The target is Lipoprotein.

Target sequence: MARRSLPTAAAFAVGAALLLTACGGGGDDGSKDKTEGAGGGSDKPSASASADPAGPDVSVPKDLNLVFDFSAPSDPKQAGAVDNAANYIRALKHGIVRQDANDPGYRYYSGAQAARYAKTQINAWIDGGWVPTGTDRYFKSDATELSEGKAVLVTFCRNQAKSFSKDIKGGKVHTGKESLDSYQKFSVLMSPPKGGDKIWKAQKIEVQGRVKECRG

Starting minibinder sequence: DLGGYIMSDEEEKIFNELRKEYEKFVSSGNIDDDDFVKLFNDFRDKHGLLPDLVIQLFIYFPPLFRRYKQ

Backbone model:
């Protein structure tokens, strides 16, 4: 068992990617553009991402408050990768709330190890008879191009101090105390849209607990 | 998760405490899923554990018969 946090450059070489920018069946811009008059992420001060309208529903109940306090990078590729890293997290939480390890949400937003990670997480929540509740805050996003733009490494912090498990039977909420345990760093390797893929997808995820730099 | 979570030394201490409780539970011959989840919930409540660590620990120490349902 690896028990120390090694400096992990998630160097994942994505093979040659054919970038398919052909608009899928959801290429009508009207539905996407109606969310604001500015029409683009370049005018948004927040990196808070909406779920892909062509993708599965990844909403969660109101008693689970997912907060993405992300800054949008100016580069559109990096902004897309950051947005879809957040959507991967939303999709993971959606699968947990649905109690369905085969939920289409995470499968749409991920592949490879990141898809296996999500499925394993969802199965554990199912087997424990728990659903999440409270507030889960993600912040301090960063994006780094790797492999000459063939991948983007998205990193961010998580504050889970107010994120709790609720027993499905009986409704008991298991609380914990805020401490260094509340603060984690996520590293998510994103692959670009290519072939039939319309979005950036999470391919590898690493979570490091008790990260002092993620206090906040 | 298969290499997705990196435990700190402090989290490893909690892991080792739970391993001892798990070994006692398994060696007792108890196969009741609800008794296992109760053991786990009692342990998490005693230590005030936050959900993410609880889930990582539960991945390593799943209920025996739930593990075979896949």
């Amino acid at each position: 068992m690896a028990r120390r946090s090694l400096p992990t450059a998630a160097a994942f070489a994505v093979g040659a990617a054919l970038l398919l920018t052909a608009c899928g069946g959801g290429g009508d811009d009207g539905s996407k553009d109606k969310t604001e008059g500015a029409g683009g992420g370049s005018d948004k001060p927040s990196a808070s991402a909406s779920a892909d309208p062509a993708g599965p529903d990844v909403s969660v109940p109101k008693d689970l408050n997912l907060v993405f306090d992300f800054s949008a990078p100016s580069d559109p590729k990096q902004a897309g990768a950051v947005d879809n890293a957040a959507n991967y997290i939303r999709a993971l939480k959606h699968g947990i709330v649905r109690q369905d390890a085969n939920d289409p949400g995470y499968r749409y937003y991920s592949g490879a190890q990141a898809a296996r990670y999500a499925k394993t997480q969802i199965n554990a929540w199912i087997d424990g008879g728990w659903v999440p509740t409270g507030t889960d805050r993600y912040f301090k996003s960063d994006a780094t191009e790797l492999s000459e733009g063939k991948a983007v490494l998205v990193t961010f912090c998580r504050n889970q101090a107010k994120s709790f498990s609720k027993d499905i039977k009986g409704g008991k909420v298991h609380t914990g105390k805020e401490s260094l345990d509340s603060y984690q760093k996520f590293s998510v390797l994103m692959s670009p849209p290519k072939g039939g893929d319309k979005i950036w997808k999470a391919q590898k995820i690493e979570v490091q607990g008790r990260v002092k730099e993620c206090r906040g | 998760d298969l290499g997705g979570y990196i435990m700190s030394d402090e989290e490893e201490k909690i892991f080792n405490e739970l391993r001892k409780e798990y070994e006692k539970f398994v060696s007792s011959g108890n196969i009741d899923d609800d008794d296992f989840v109760k053991l786990f919930n009692d342990f998490r409540d005693k230590h005030g554990l936050l959900p993410d660590l609880v889930i990582q620990l539960f991945i390593y120490f799943p209920p025996l018969f739930r593990r075979y349902k896949q």

The structures and effects described here come from a structural model, so they are plausible predictions that no experiment has verified.

With L50Y and P63A in the binder, the modelled complex seems about as tightly bound. L50, in the loop before helix 3, lies against target Q160, A161, G176, D181 and S182. Tyrosine keeps these contacts and adds hydrogen bonds to target S182 and the backbone of K177 and E178. The site evidently has room for a ring, though the new bonds may only repay the cost of displacing water. Position 63, in helix 3, has no steady target contact either way. The starting design remains the incumbent.

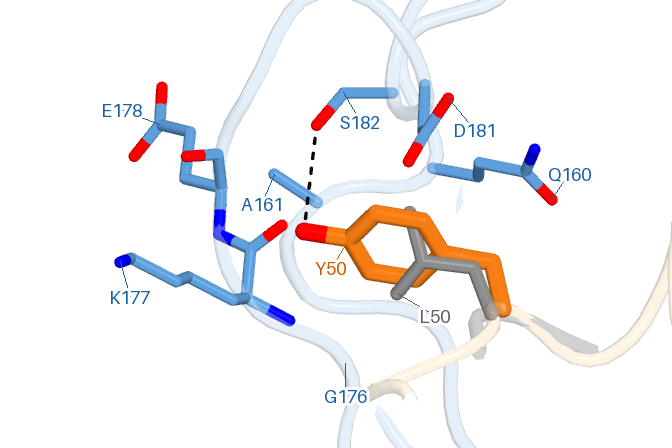
L50Y beside target Q160, G176, K177, E178 and S182, with the old side chain gray, the new one orange and target residues blue. Throughout, dashed lines are the polar contacts of just the one model drawn; a bond that most other predictions lack is treated as absent in the text.

The next step tries I31K and P51Q; binding to the target rises, per model. P51, at the start of helix 3, rests against target W125, S163 and F164. Glutamine still meets W125 and S163, and forms hydrogen bonds with target R158, S163 and the backbone at Q160 and F164. Its amide can both donate and accept, which seems to suit this polar patch. Loop position 31 stays off the interface, but its share of the gain cannot be separated. Both changes are carried forward.

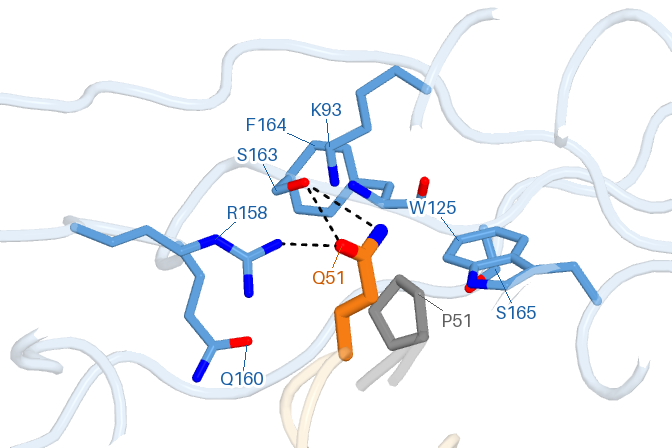
P51Q among target W125, R158, Q160, S163 and F164.

After G4A and E23S, the predicted affinity is much lower. G4, in the binder's N-terminal loop, has no steady contact in the incumbent, whereas alanine touches target Y117 and pairs its backbone with target V207. However, the binder moves, and its Q51 loses the hydrogen bond to target R158. Position 23, in helix 1, contacts the target in neither form. Lost glycine flexibility or a less stable helix could be responsible, and the incumbent stays.

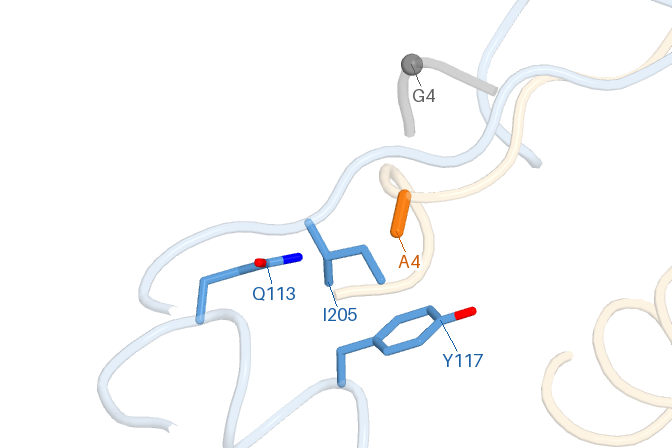
G4A near target Q113, Y117 and I205, with the old binder laid onto the new pose.

With Q51S and I59W, the complex is predicted to be far more loosely bound, and the model finds no reliable placement for the binder. Serine is probably too short to span the polar partners of Q51. I59, in helix 3, sits against T120 and A124 on a target helix, where tryptophan may be too bulky. Either change could be the cause, and neither is kept.

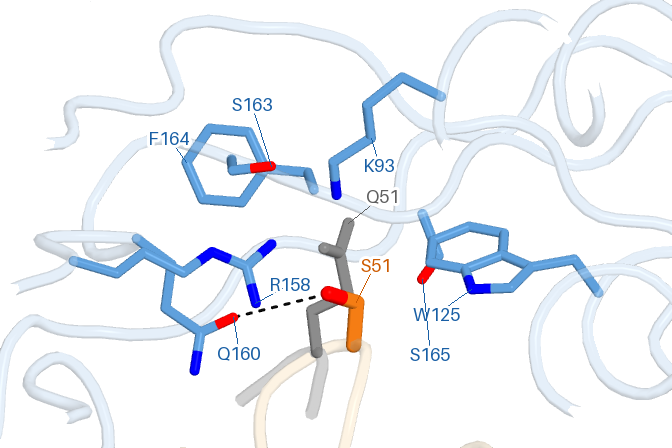
Q51S with target W125, R158, Q160, S163 and F164.

Trying Y22Q and R44Q, binding drops sharply, per model. R44, in helix 2, hydrogen-bonds to target S165 and lies against target H174. The shorter glutamine keeps the H174 contact but loses the bond, suggesting that arginine's reach matters. Y22 has no steady target contact, though removing its ring could weaken the binder's own fold. The incumbent is unchanged.

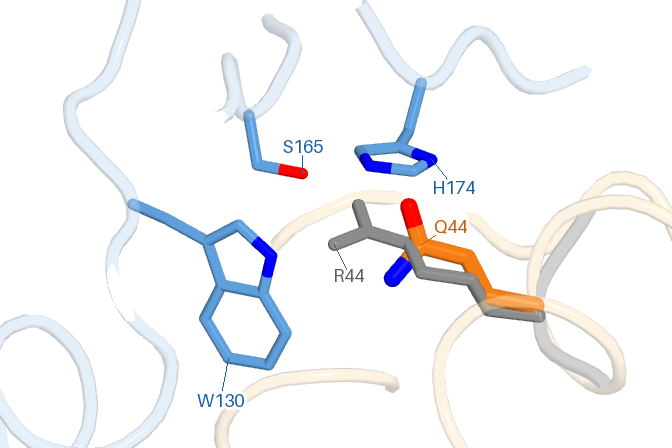
R44Q beside target W130, S165 and H174.

After R44Q and Q51L, the computed affinity is much lower. Q44 again misses target S165 and now only grazes H174. L51 touches target W125 and W130, but its hydrocarbon side chain cannot replace glutamine's hydrogen bonds. The binder settles differently, with its L50 leaving target G176 and S182 and its D52 losing a backbone bond to target Q160. Greasy contact appears a poor trade for these polar links, and both changes are dropped.

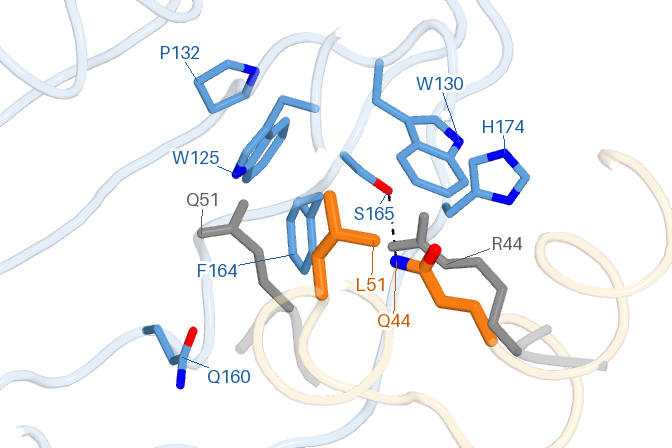
Q51L and R44Q with target W125, W130, Q160, F164, S165 and H174.

With Y22F and P63A, the modelled complex seems more loosely bound. Position 22 loses a hydroxyl away from the interface, and position 63 loses a faint contact with target D127. Binder Q51 gives up its bonds to target R158 and S163 and lies against S165 instead. P63A was part of a neutral pair earlier, which casts some suspicion on Y22F, although the background differed. The incumbent stands.

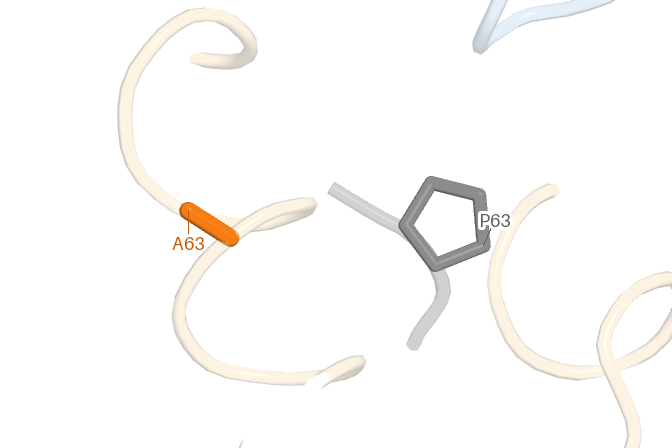
P63A, with the old binder laid onto the new pose and no target residue close enough to draw.

This step tries Q56L and L64E, both in helix 3; binding drops, per model. Q56 brushes target Q121, while leucine makes no lasting contact. Position 64 is off the interface, but a charge in place of leucine may disturb the binder's own packing. The binder repositions, and its Q51 trades hydrogen bonds with target R158 and S163 for bonding to S165. Neither change is adopted.

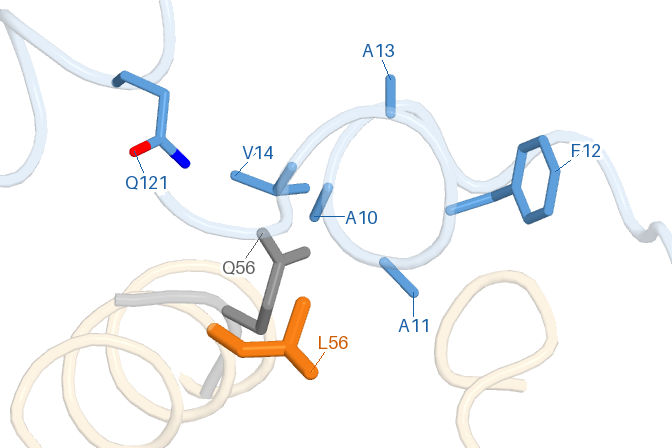
Q56L near target Q121 and the stretch from A10 to V14.

After N41H and L64V, the predicted affinity is much lower. N41, in helix 2, hydrogen-bonds to target W130 and touches both W130 and H174. Histidine keeps the W130 interactions but loses H174. One turn along, binder D45 loses its salt bridge to target K172 and its hydrogen bond to H174, and Q51 lets go of target R158. The larger ring may unsettle this edge of the interface, though V64, which makes no target contact, could also contribute. The incumbent stays.

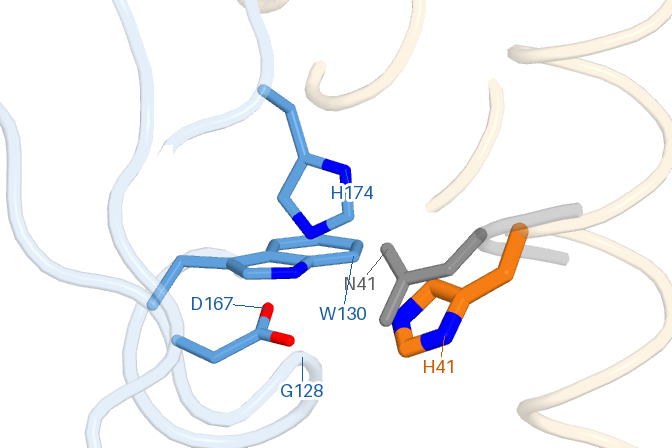
N41H among target G128, W130, D167 and H174.

With V26I, D34K and K46R, the complex is predicted to be more loosely bound. Position 26 is in helix 1 and the others are in helix 2, and none has steady contact with the target before or after. The binder sits differently, but the contacts do not explain the loss. These changes are discarded.

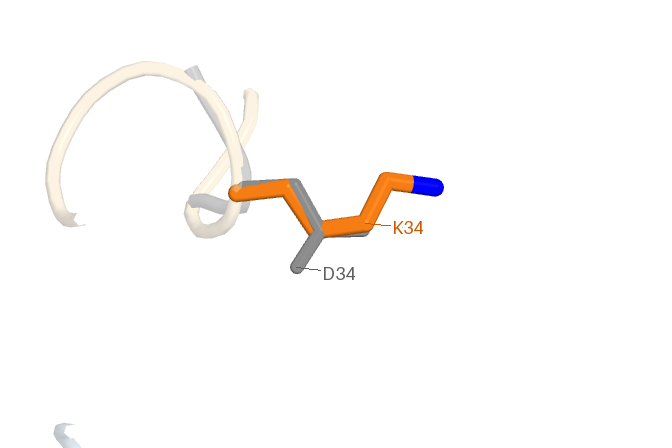
D34K, with no target residue close enough to draw.

Trying L2I and V54Y, binding falls steeply, per model. I2, in the N-terminal loop, gains contact with target T120. In helix 3, V54 only skims target W130, whereas tyrosine lies against it. Both look like useful additions, yet the binder is displaced. The tyrosine hydroxyl or the branched isoleucine may be hard to accommodate, and the contacts do not say which. The incumbent is retained.

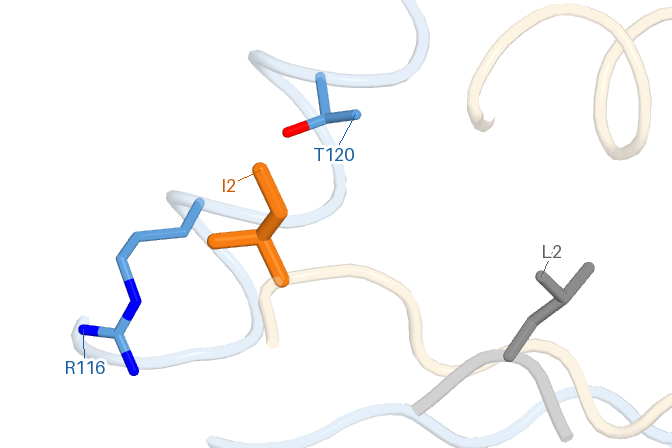
L2I near target R116 and T120, with the old binder laid onto the new pose.

After Q56M and R67F, the computed affinity is much lower. Methionine, like leucine before it, loses the light contact between position 56 and target Q121. F67, near the binder's C-terminus, reaches target R4, where the original arginine had no steady partner, and the binder changes position. Replacing these polar side chains with hydrophobic ones may encourage a poorer arrangement. Neither is kept.

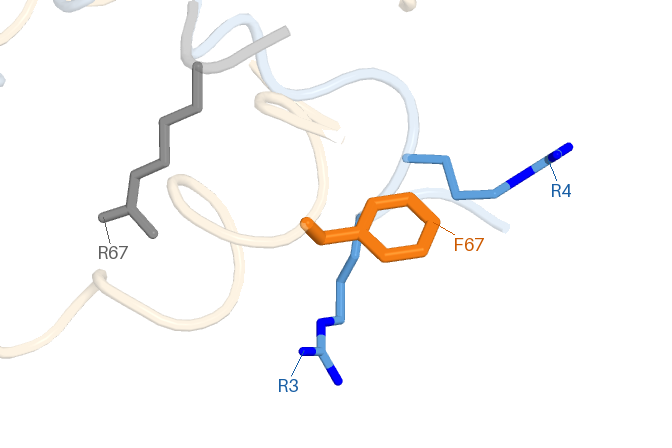
R67F near target R3 and R4, with the old binder laid onto the new pose.

With R44Y and D52E, the modelled complex seems far more loosely bound, with no dependable binding geometry. Tyrosine removes the arginine that reaches target S165. D52, early in helix 3, fits against target Q184 and hydrogen-bonds to it, while its backbone bonds to target Q160. Glutamate keeps the charge but may be too long for that fit. Since every replacement of R44 so far has accompanied a large loss, D52E cannot be blamed alone. The incumbent stays.

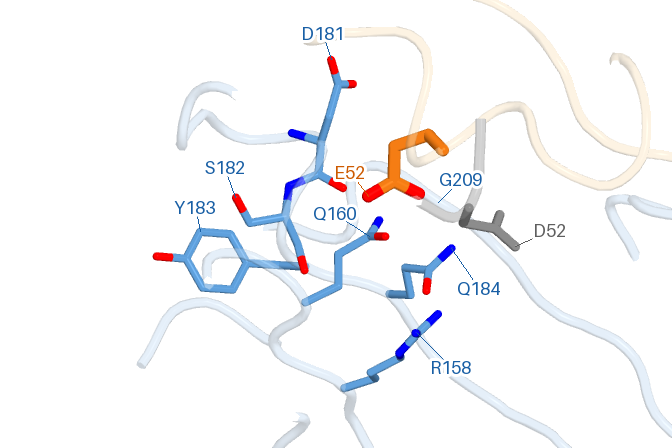
D52E near target R158, Q160 and Q184, with the variant laid onto the earlier design's pose.

Another step tries Q56N and R67E; binding rises, per model. Where Q56 only brushes target Q121, the shorter asparagine forms a hydrogen bond with it, apparently holding the amide at a better distance. E67 has no steady target contact, though its reversed charge could matter indirectly. Binder Y5 gains contact with target G209, and Q51 loses its bond to target R158, so that bond alone does not seem decisive. Both changes enter the incumbent.

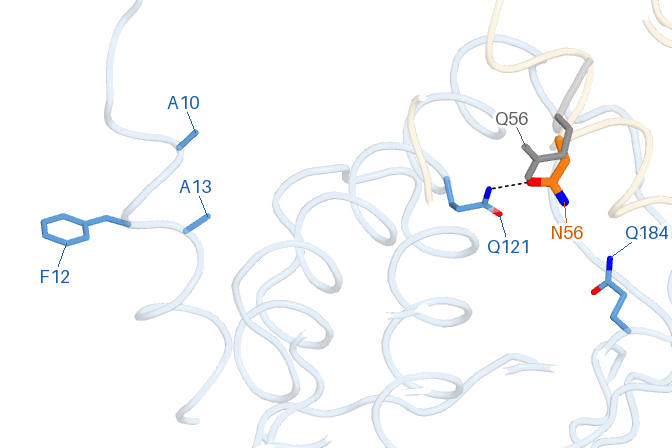
Q56N with target A10, F12, A13, Q121 and Q184.

After L2M and I59T, the predicted affinity is much lower. Methionine loses the slight contact of L2 with target T120. T59 still touches T120 but no longer reaches target A124, so the smaller, more polar side chain probably covers this helix face less well. Taken with I59W, this hints that isoleucine is about the size the site accepts, though neither variant was tried alone. Both changes are dropped.

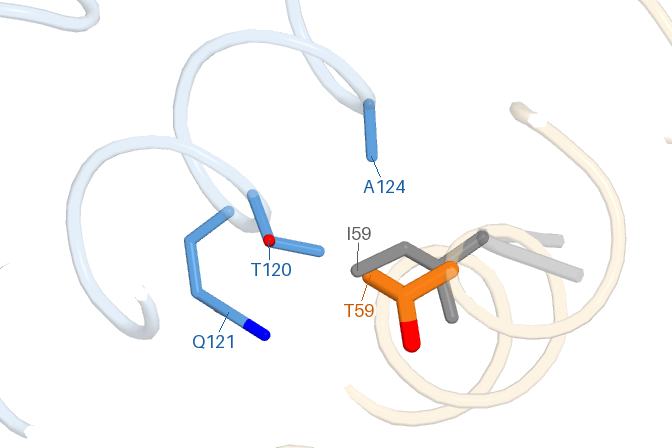
I59T against target T120, Q121 and A124.

With I6P and L50T, the complex is predicted to be more loosely bound. I6, in the N-terminal loop, touches target E206 and pairs its backbone with V207 on a target strand. Proline has no backbone NH to donate and loses both interactions. As the binder moves, its G4 and Y5 also leave V207, and its E10 leaves target R210. T50 keeps only target D181 from leucine's broad footprint, so this position seems to prefer a larger side chain. The incumbent stands.

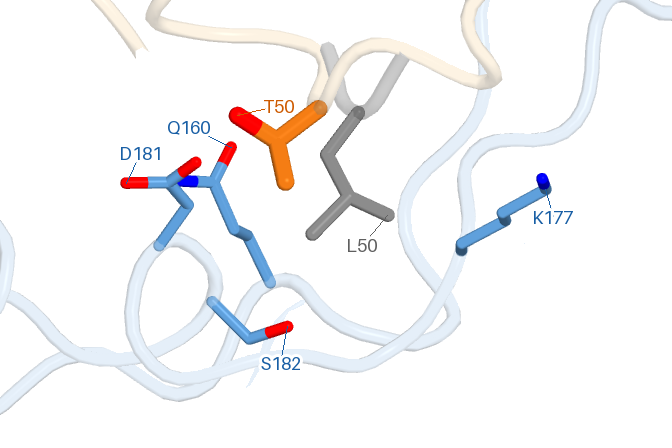
L50T near target Q160, K177, D181 and S182, with the old binder laid onto the new pose.

Trying S28K, V54F and P62S, binding rises, per model. F54 lies against target W130, which valine hardly reaches, giving an aromatic pairing without the hydroxyl of the earlier tyrosine. That difference may matter, but the accompanying changes differ too. K28, in helix 1, has no target contact, and S62 gives up proline's contact with target D127. Binder L50 gains target K177, and Q51 regains its bond to target R158. The credit belongs to the set, and all three are carried forward.

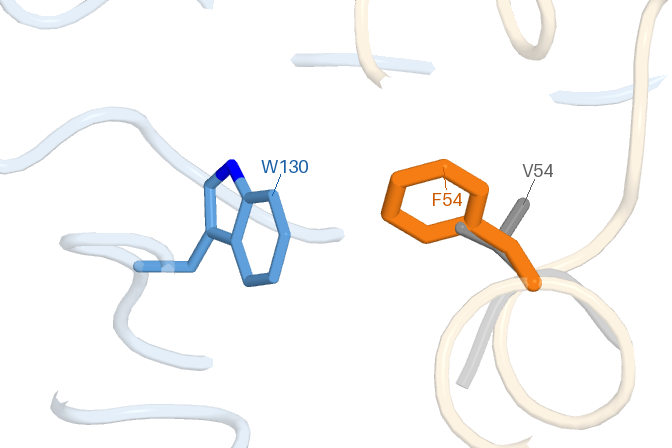
V54F beside target W130, with the old binder laid onto the new pose.

After V37Q, Q51D and N56H, the computed affinity is much lower. Q37, in helix 2, keeps valine's contact with target G128 and adds a hydrogen bond to its backbone. H56 keeps the bond to target Q121 and adds another to Y117. D51, however, exchanges glutamine's bonds to target R158, S163 and the F164 backbone for a bond to the S165 backbone. The binder moves, and its L50 leaves target K177. The shorter, charged aspartate is a plausible cause, though it is not isolated. The incumbent is kept.

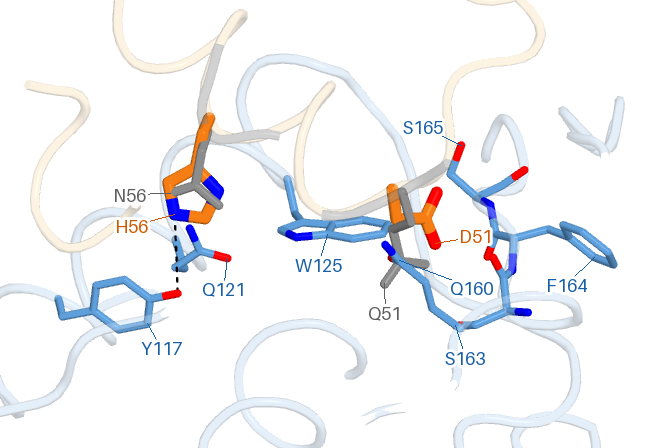
Q51D and N56H with target Y117, Q121, W125, S163, F164 and S165.

The best design overall carries S28K, I31K, P51Q, V54F, Q56N, P62S and R67E. It is predicted to bind far better than the start, and the model is confident in its interface.

Final sequence: DLGGYIMSDEEEKIFNELRKEYEKFVSKGNKDDDDFVKLFNDFRDKHGLLQDLFINLFIYFSPLFREYKQ

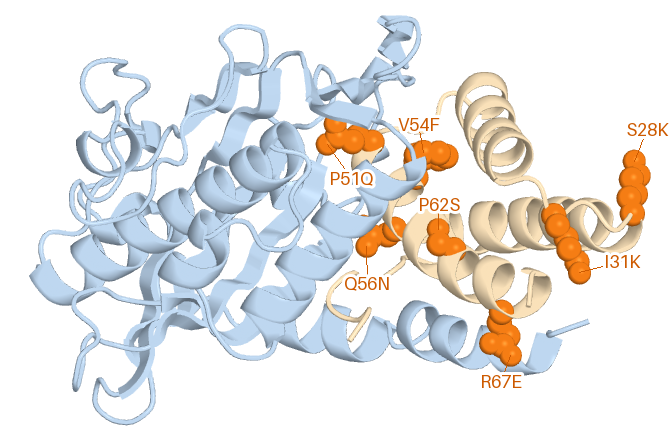
The whole final complex, with the target pale blue, the binder pale orange and side chains that differ from the start shown as orange spheres.

The predictions favor a binder whose helix 3 combines polar anchors with a hydrophobic face. Glutamine suits position 51, bonding to target R158, S163 and the F164 backbone. Aspartate at 52 meets target R158 and Q184, and asparagine at 56 meets target Q121. Binder F54, I55 and F58 cover target W130 and its surroundings, while a medium-sized hydrophobic residue at 59 fits target T120 and A124. Position 50 appears to need bulk, such as leucine or tyrosine. On helix 2, the model favors keeping N41, R44 and D45 against target W130, S165, K172 and H174, and the N-terminal loop should remain able to pair its backbone with target V207.

The predictions argue against short or greasy replacements for Q51, hydrophobic residues at 56, much larger or smaller ones at 59, proline at 6, and replacing R44. Because the changes came in groups, these preferences are inferences. Added contacts do not by themselves improve predicted binding, and changes away from the interface can still lower it.